# Recognition of ThiS by a nanobody

ThiS is a small sulfur-carrier protein of thiamine biosynthesis, here from Pseudomonadota. The site examined combined largely hydrophobic strands with neighbouring loops, including an acidic stretch and the C-terminal tail.

Target sequence: MKTSIVLFGALREADASGAVELDVPAGSTMAELRELLVAHLAAQAPQVSAGLVRRCAFATDEEILHNHRKVPAGVALAVLPPVSGG

Starting nanobody: EVQLVESGGGVVQPGGSLRLSCAASGFTISSYDMHWVRQAPGKGPEWVSSIFVKMGVRLYADSVKGRFTISRDNSKNTLYLQMNSLRPEDTALYYCARTPRGAGFPGPGGRGFDYSSQGTLVTVSS

Folding the sequences together gives this model.
Amino acid sequence: MKTSIVLFGALREADASGAVELDVPAGSTMAELRELLVAHLAAQAPQVSAGLVRRCAFATDEEILHNHRKVPAGVALAVLPPVSGG
Amino acid sequence: EVQLVESGGGVVQPGGSLRLSCAASGFTISSYDMHWVRQAPGKGPEWVSSIFVKMGVRLYADSVKGRFTISRDNSKNTLYLQMNSLRPEDTALYYCARTPRGAGFPGPGGRGFDYSSQGTLVTVSS
């Protein structure tokens, strides 16, 4: 279950490719995905704070995915940090 | 000089439709994330919709999802908001706005814009 997460805004510094791929257990919620991303970036890009990742919105190309939603299969996700200084 | 000039507001009955336009000058609209924001009388700004450069992402506030459509015409350097099935609670001053490149998501309260238009009034009343 590979999930591609495209990095927006300040998160672009976390990976030179502009995206991160995570192995996400089937049936995971978006809250669980968020914590998997926090753990992944803590190892790969420690300059990105866990607090920043926890404030991000996650979306498909057409909707925001709130924390209780299941991680959709087969689609790339956007991770959208809040505007800096906000 | 960066300018955003909106048009298309007016008075419409509930259930009606309007199309707002936002003509950009001084920059290429396809190179920036662009947004619609509204402000109802006596209330703070409310983010309505965004169109992002990366991934072609188009997002809508829950209150308008399924009724409003954001789009742009790059040949006219113009942003649009198609508003269908309008309700009295959609009455507001609507403006378009730009975030700086790489800035992120403005959030439900609509912040982080470097340029905004002056706004066009949309009144939905029976």

All structures and changes in binding were computational predictions, and none was checked by experiment. Residues were numbered sequentially along each chain, without an antibody numbering scheme. Each step was made from, and compared with, the current lead, initially the starting nanobody.

## CDR2 and the long CDR3 loop

The first step paired F52Y with L59V in CDR2, and predicted affinity fell sharply. Phe52 had rested against target Phe8 and Leu80, and Leu59 against target Ala59, Glu63 and Ile64. The variant could not be placed reliably. An added hydroxyl or a shortened side chain might have disturbed this packing, but the two effects were not separated.

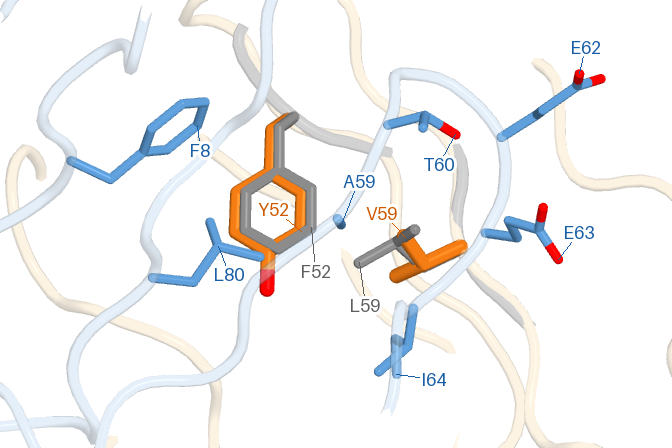
F52Y and L59V overlaid on the earlier pose near target Phe8, Ile64 and Leu80, with old side chains gray, new ones orange and target residues blue. Dashes in these pictures mark polar contacts in a single prediction; a bond that most other predictions lack is treated as absent in the text.

T99S and G112A, toward opposite ends of the long loop, brought a large predicted loss. Both original residues had only grazed target Val83, and no dependable binding geometry emerged for the variant. Such light contacts did not explain the result.

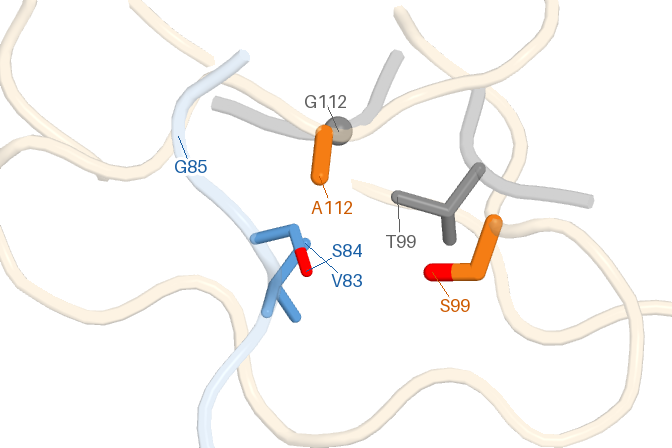
T99S and G112A beside target Val83, Ser84 and Gly85.

Combining G56S in CDR2 with F105G in the long loop was predicted to be highly damaging. Gly56 had brushed target Asp61, while Phe105 had packed against target Ala57 and Leu80 and formed backbone hydrogen bonds with target Pro81 and Val83. The new arrangement was uncertain. Glycine may have cost both packing and backbone order, although G56S could have contributed.

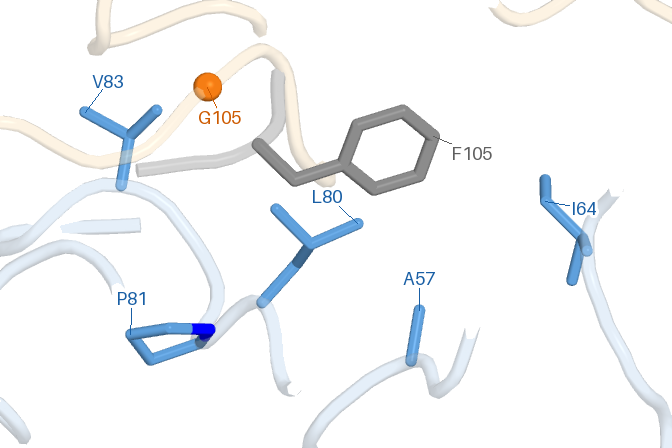
F105G overlaid on the earlier pose, with target Ala57, Leu80, Pro81 and Val83.

R101A with F105L, both in the long loop, gave a far better predicted binder, which became the current lead. Arg101 had lacked a stable partner, whereas Ala101 lightly touched target Arg12. Leu105 gave up target Ala57 but kept the Leu80 contact and both backbone bonds. Elsewhere, binder Gly102 gained a backbone hydrogen bond with target Gly9, binder Asp62 bonded to target His66, and binder Met55 left target Phe8. Removing a positive charge near target Arg12, or fitting a smaller hydrophobe at 105, may have let the loop settle.

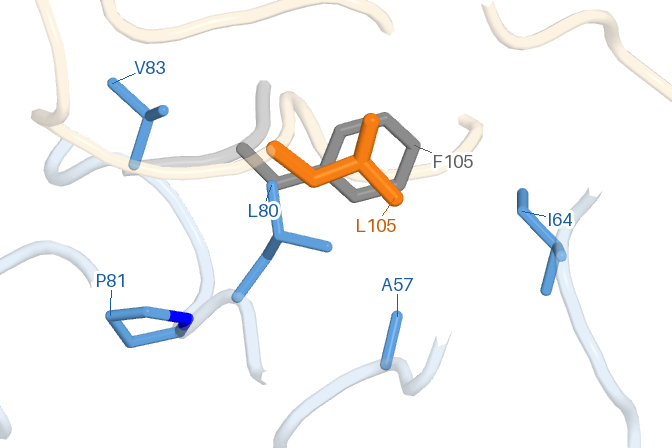
F105L among target Ala57, Ile64, Leu80, Pro81 and Val83.

With L105N and P106G, predicted affinity fell steeply. Leu105 had covered target Leu80 and Pro106 had skimmed target Val83, but the variant had no trustworthy placement. A polar amide would be expected to suit this hydrophobic patch poorly, and exchanging proline for glycine may have loosened the hydrogen-bonded backbone beside it.

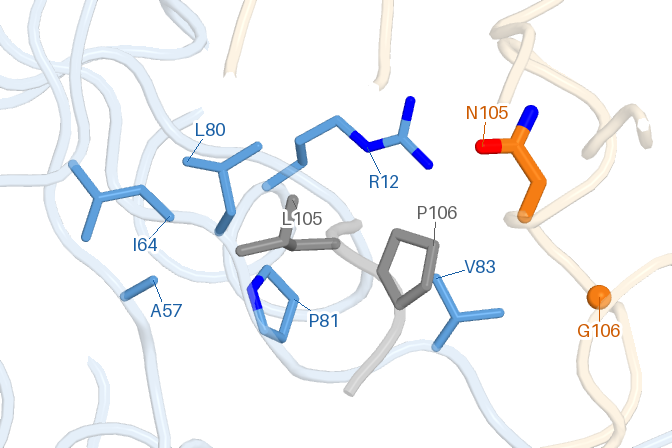
L105N and P106G overlaid on the earlier pose near target Leu80, Pro81 and Val83.

## Around target Phe8 and the C-terminal tail

M55I in CDR2 and A103T in the long loop were together predicted to be strongly deleterious. Met55 had spanned target Val6, Ala76, Leu77 and Ala78, whereas Ile55 held no lasting contact, and binder Lys54 lost its hydrogen bond to the target Leu7 backbone. Thr103 kept alanine's faint contacts with target Gly9, Pro81 and Val83 and added one with Phe8. New packing between binder Pro106 and target Val83 apparently did not compensate.

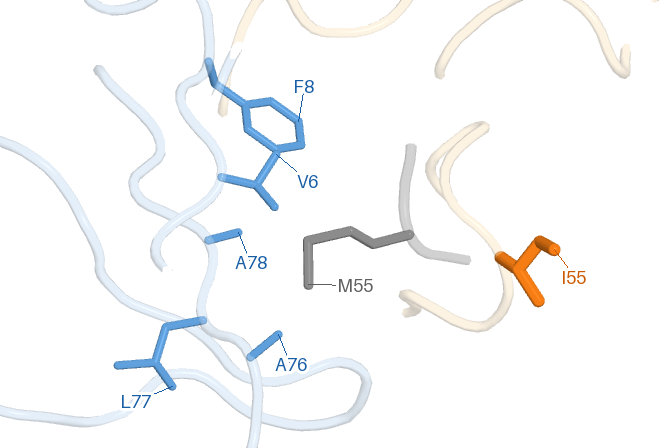
M55I facing target Val6, Phe8, Ala76, Leu77 and Ala78.

The step joining V57I in CDR2 to G104D produced a much poorer predicted binder, with an unresolved binding mode. Val57 had lain against target Asp61, and Gly104 at the edge of target Leu80, Pro81 and Val83. A carboxylate could have been costly in those nonpolar surroundings, though this pair alone could not establish that.

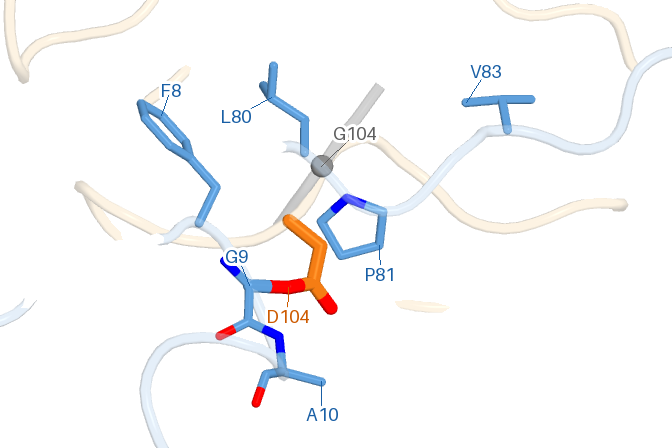
G104D near target Phe8, Gly9, Leu80, Pro81 and Val83.

F52L with G112Y was predicted to be neutral, and neither mutation was kept. Leu52 retained target Phe8 but no longer reached Leu80. Tyr112 packed along target Val83, Ser84 and Gly85, which glycine had scarcely met. Added contact with the tail may have offset the reduction in CDR2, or both changes may have mattered little.

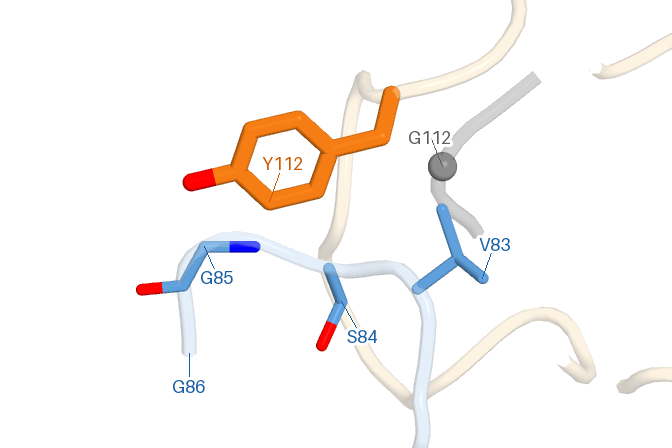
G112Y alongside target Val83, Ser84, Gly85 and Gly86.

M55I alone caused a large predicted loss. Of methionine's contacts with target Val6 and Ala76 through Ala78, only a glancing touch on Val6 remained. Neighbouring binder Lys54 also lost its packing on target Val6 and Phe8 and its bond to Leu7. Hydrophobicity was evidently insufficient: the shorter, β-branched isoleucine probably could not follow the path of the flexible methionine chain.

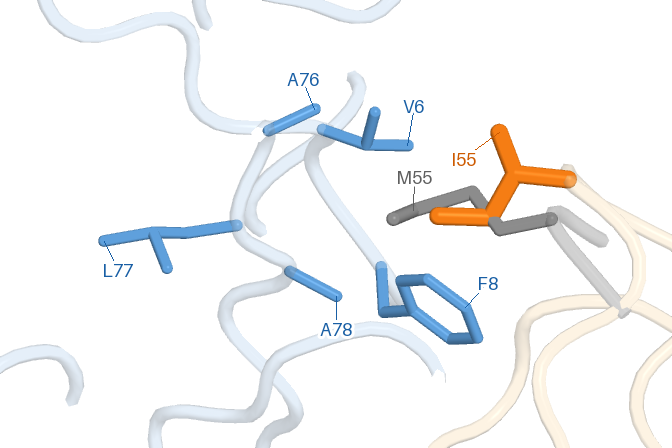
M55I with target Val6, Phe8 and Ala76 through Ala78.

Predicted affinity fell when L105F was combined with R111E. Phe105 kept the backbone bonds but lay on target Ala57 and Ile64 instead of Leu80, and position 111 stayed marginal to target Val83. Binder Thr99 gained packing on that valine, while binder Phe52 lost target Phe8. The result was consistent with a preference for leucine over the larger ring, but the charge reversal could also have been responsible.

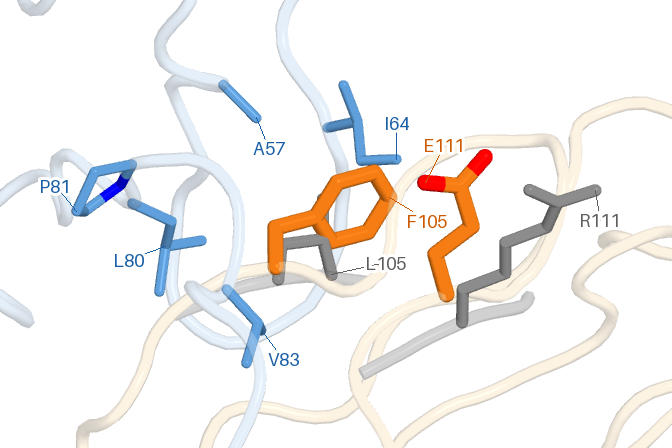
L105F and R111E with target Ala57, Ile64, Leu80 and Val83.

## The strand surface and its bordering loops

K54A in CDR2 was predicted to be damaging. Lys54 had lain across target Val6 and Phe8 and bonded to the Leu7 backbone, whereas alanine kept only Phe8. The mutation also removed a positive charge close to target Arg12, so lysine's contacts seemed to outweigh any repulsion.

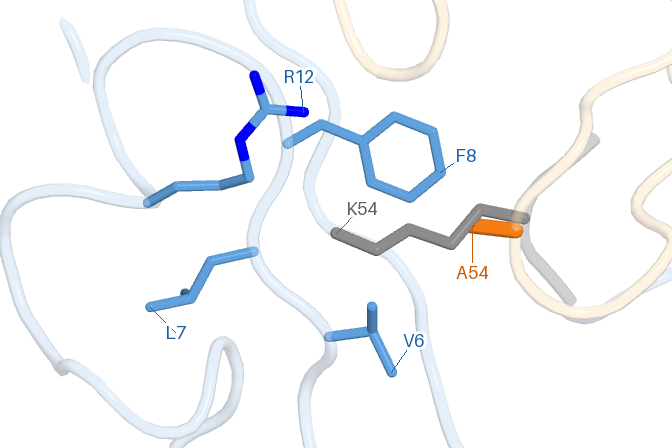
K54A beside target Val6, Leu7, Phe8 and Arg12.

L105I left predicted affinity essentially unchanged, and the current lead kept leucine. Ile105 preserved the backbone bonds and the contact with target Leu80 while adding target Ala57 and Ile64, but binder Phe52 lost target Phe8. Either aliphatic isomer appeared to suit this patch.

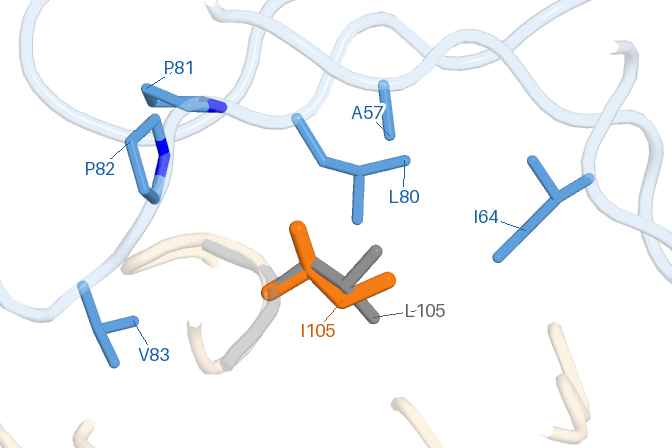
L105I among target Ala57, Ile64, Leu80, Pro81 and Val83.

G56R in CDR2 was predicted to be tolerated, without a gain, and was not carried forward. Like glycine, arginine only brushed target Asp61. No salt bridge appeared, which suggested that mere proximity to an acidic loop offered little to a positive charge.

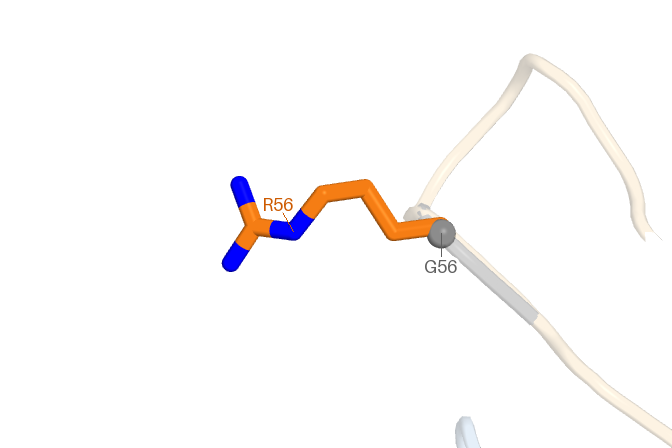
G56R, with no target residue close enough to be drawn.

M55Y made a far poorer predicted binder. Tyr55 held target Val6 but lost Ala76, Leu77 and Ala78, and the bond from binder Lys54 to target Leu7 disappeared. The rigid ring, like isoleucine, seemed unable to reproduce methionine's fit across the strands.

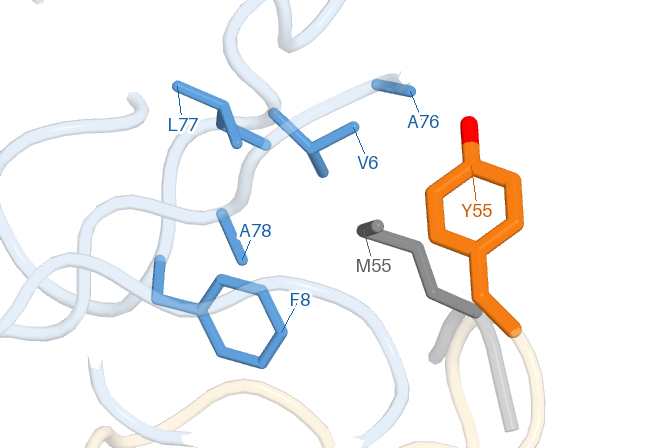
M55Y facing target Val6, Phe8, Ala76, Leu77 and Ala78.

With V57I alone, predicted affinity rose, and the variant became the current lead. Ile57 kept valine's contact with target Asp61 and also reached Phe8. The extra carbon plausibly improved hydrophobic packing, even though binder Phe52 lost target Phe8 and binder Lys54 lost its bond to target Leu7. That bond was therefore dispensable here, and the earlier paired loss pointed to G104D, alone or in combination.

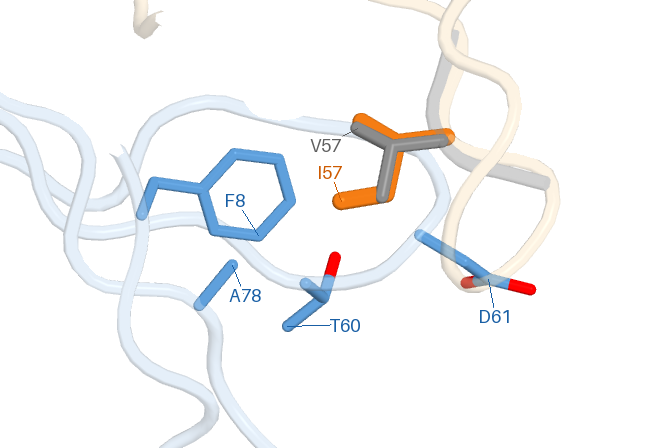
V57I near target Phe8, Thr60, Asp61 and Ala78.

T99R with G112A led to a large predicted loss. Both new side chains packed against target Val83, which their predecessors had touched only lightly. The added contacts did not account for the outcome, although strain near the base of the long loop was one possibility. G112A had featured in both unfavorable pairs involving Thr99 but was never tested alone.

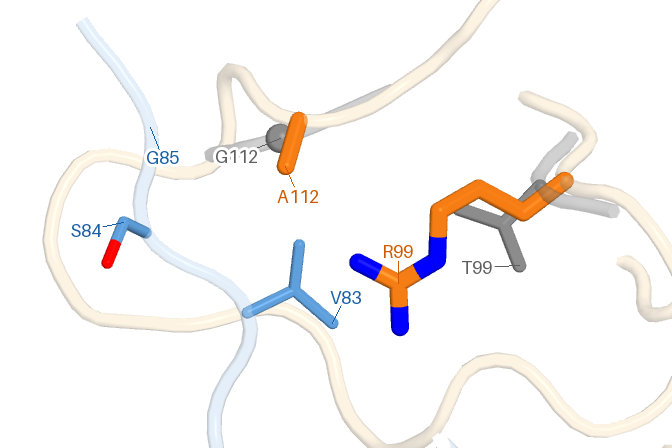
T99R and G112A beside target Val83, Ser84 and Gly85.

## The interface as a whole

The best design carried V57I, R101A and F105L. It was a far better predicted binder than the starting nanobody, and its interface was modelled with moderate confidence.

Final nanobody: EVQLVESGGGVVQPGGSLRLSCAASGFTISSYDMHWVRQAPGKGPEWVSSIFVKMGIRLYADSVKGRFTISRDNSKNTLYLQMNSLRPEDTALYYCARTPAGAGLPGPGGRGFDYSSQGTLVTVSS

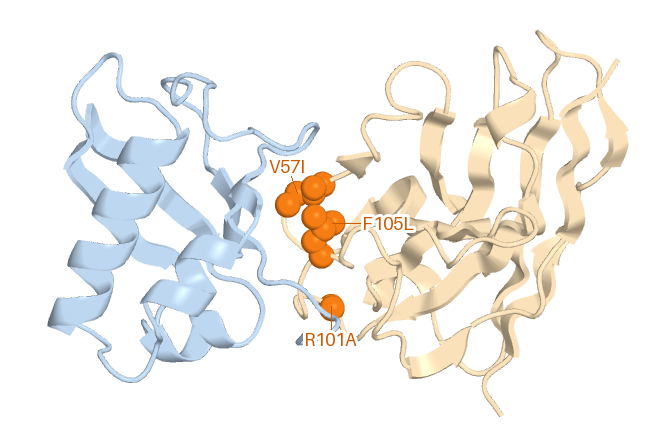
The final complex, with ThiS pale blue, the nanobody pale orange and the side chains that differ from the start as orange spheres.

On the target's strands, the predictions favored a binder with long, flexible side chains: Lys54 over target Val6 and Phe8, and Met55 reaching target Val6, Ala76 and Ala78. Isoleucine was preferred to valine at binder position 57, between target Phe8 and Asp61. In the long loop, they favored leucine or isoleucine at 105, covering target Leu80 with its backbone bonded to target Pro81 and Val83, accompanied by binder Ala101 and the bond from binder Gly102 to target Gly9.

Other modelled contacts were retained without being tested singly. Binder Phe52 met target Leu80, binder Trp47 and Leu59 covered target Ile64, binder Arg58 paired its backbone with target Asp61, and binder Lys65 formed a salt bridge with target Glu63.

The predictions argued against a β-branched or aromatic residue at binder position 55 and against truncating Lys54. Less certainly, because the mutations came in pairs, they disfavored glycine or asparagine at 105, aspartate at 104, F52Y with L59V, and replacing Thr99 alongside G112A.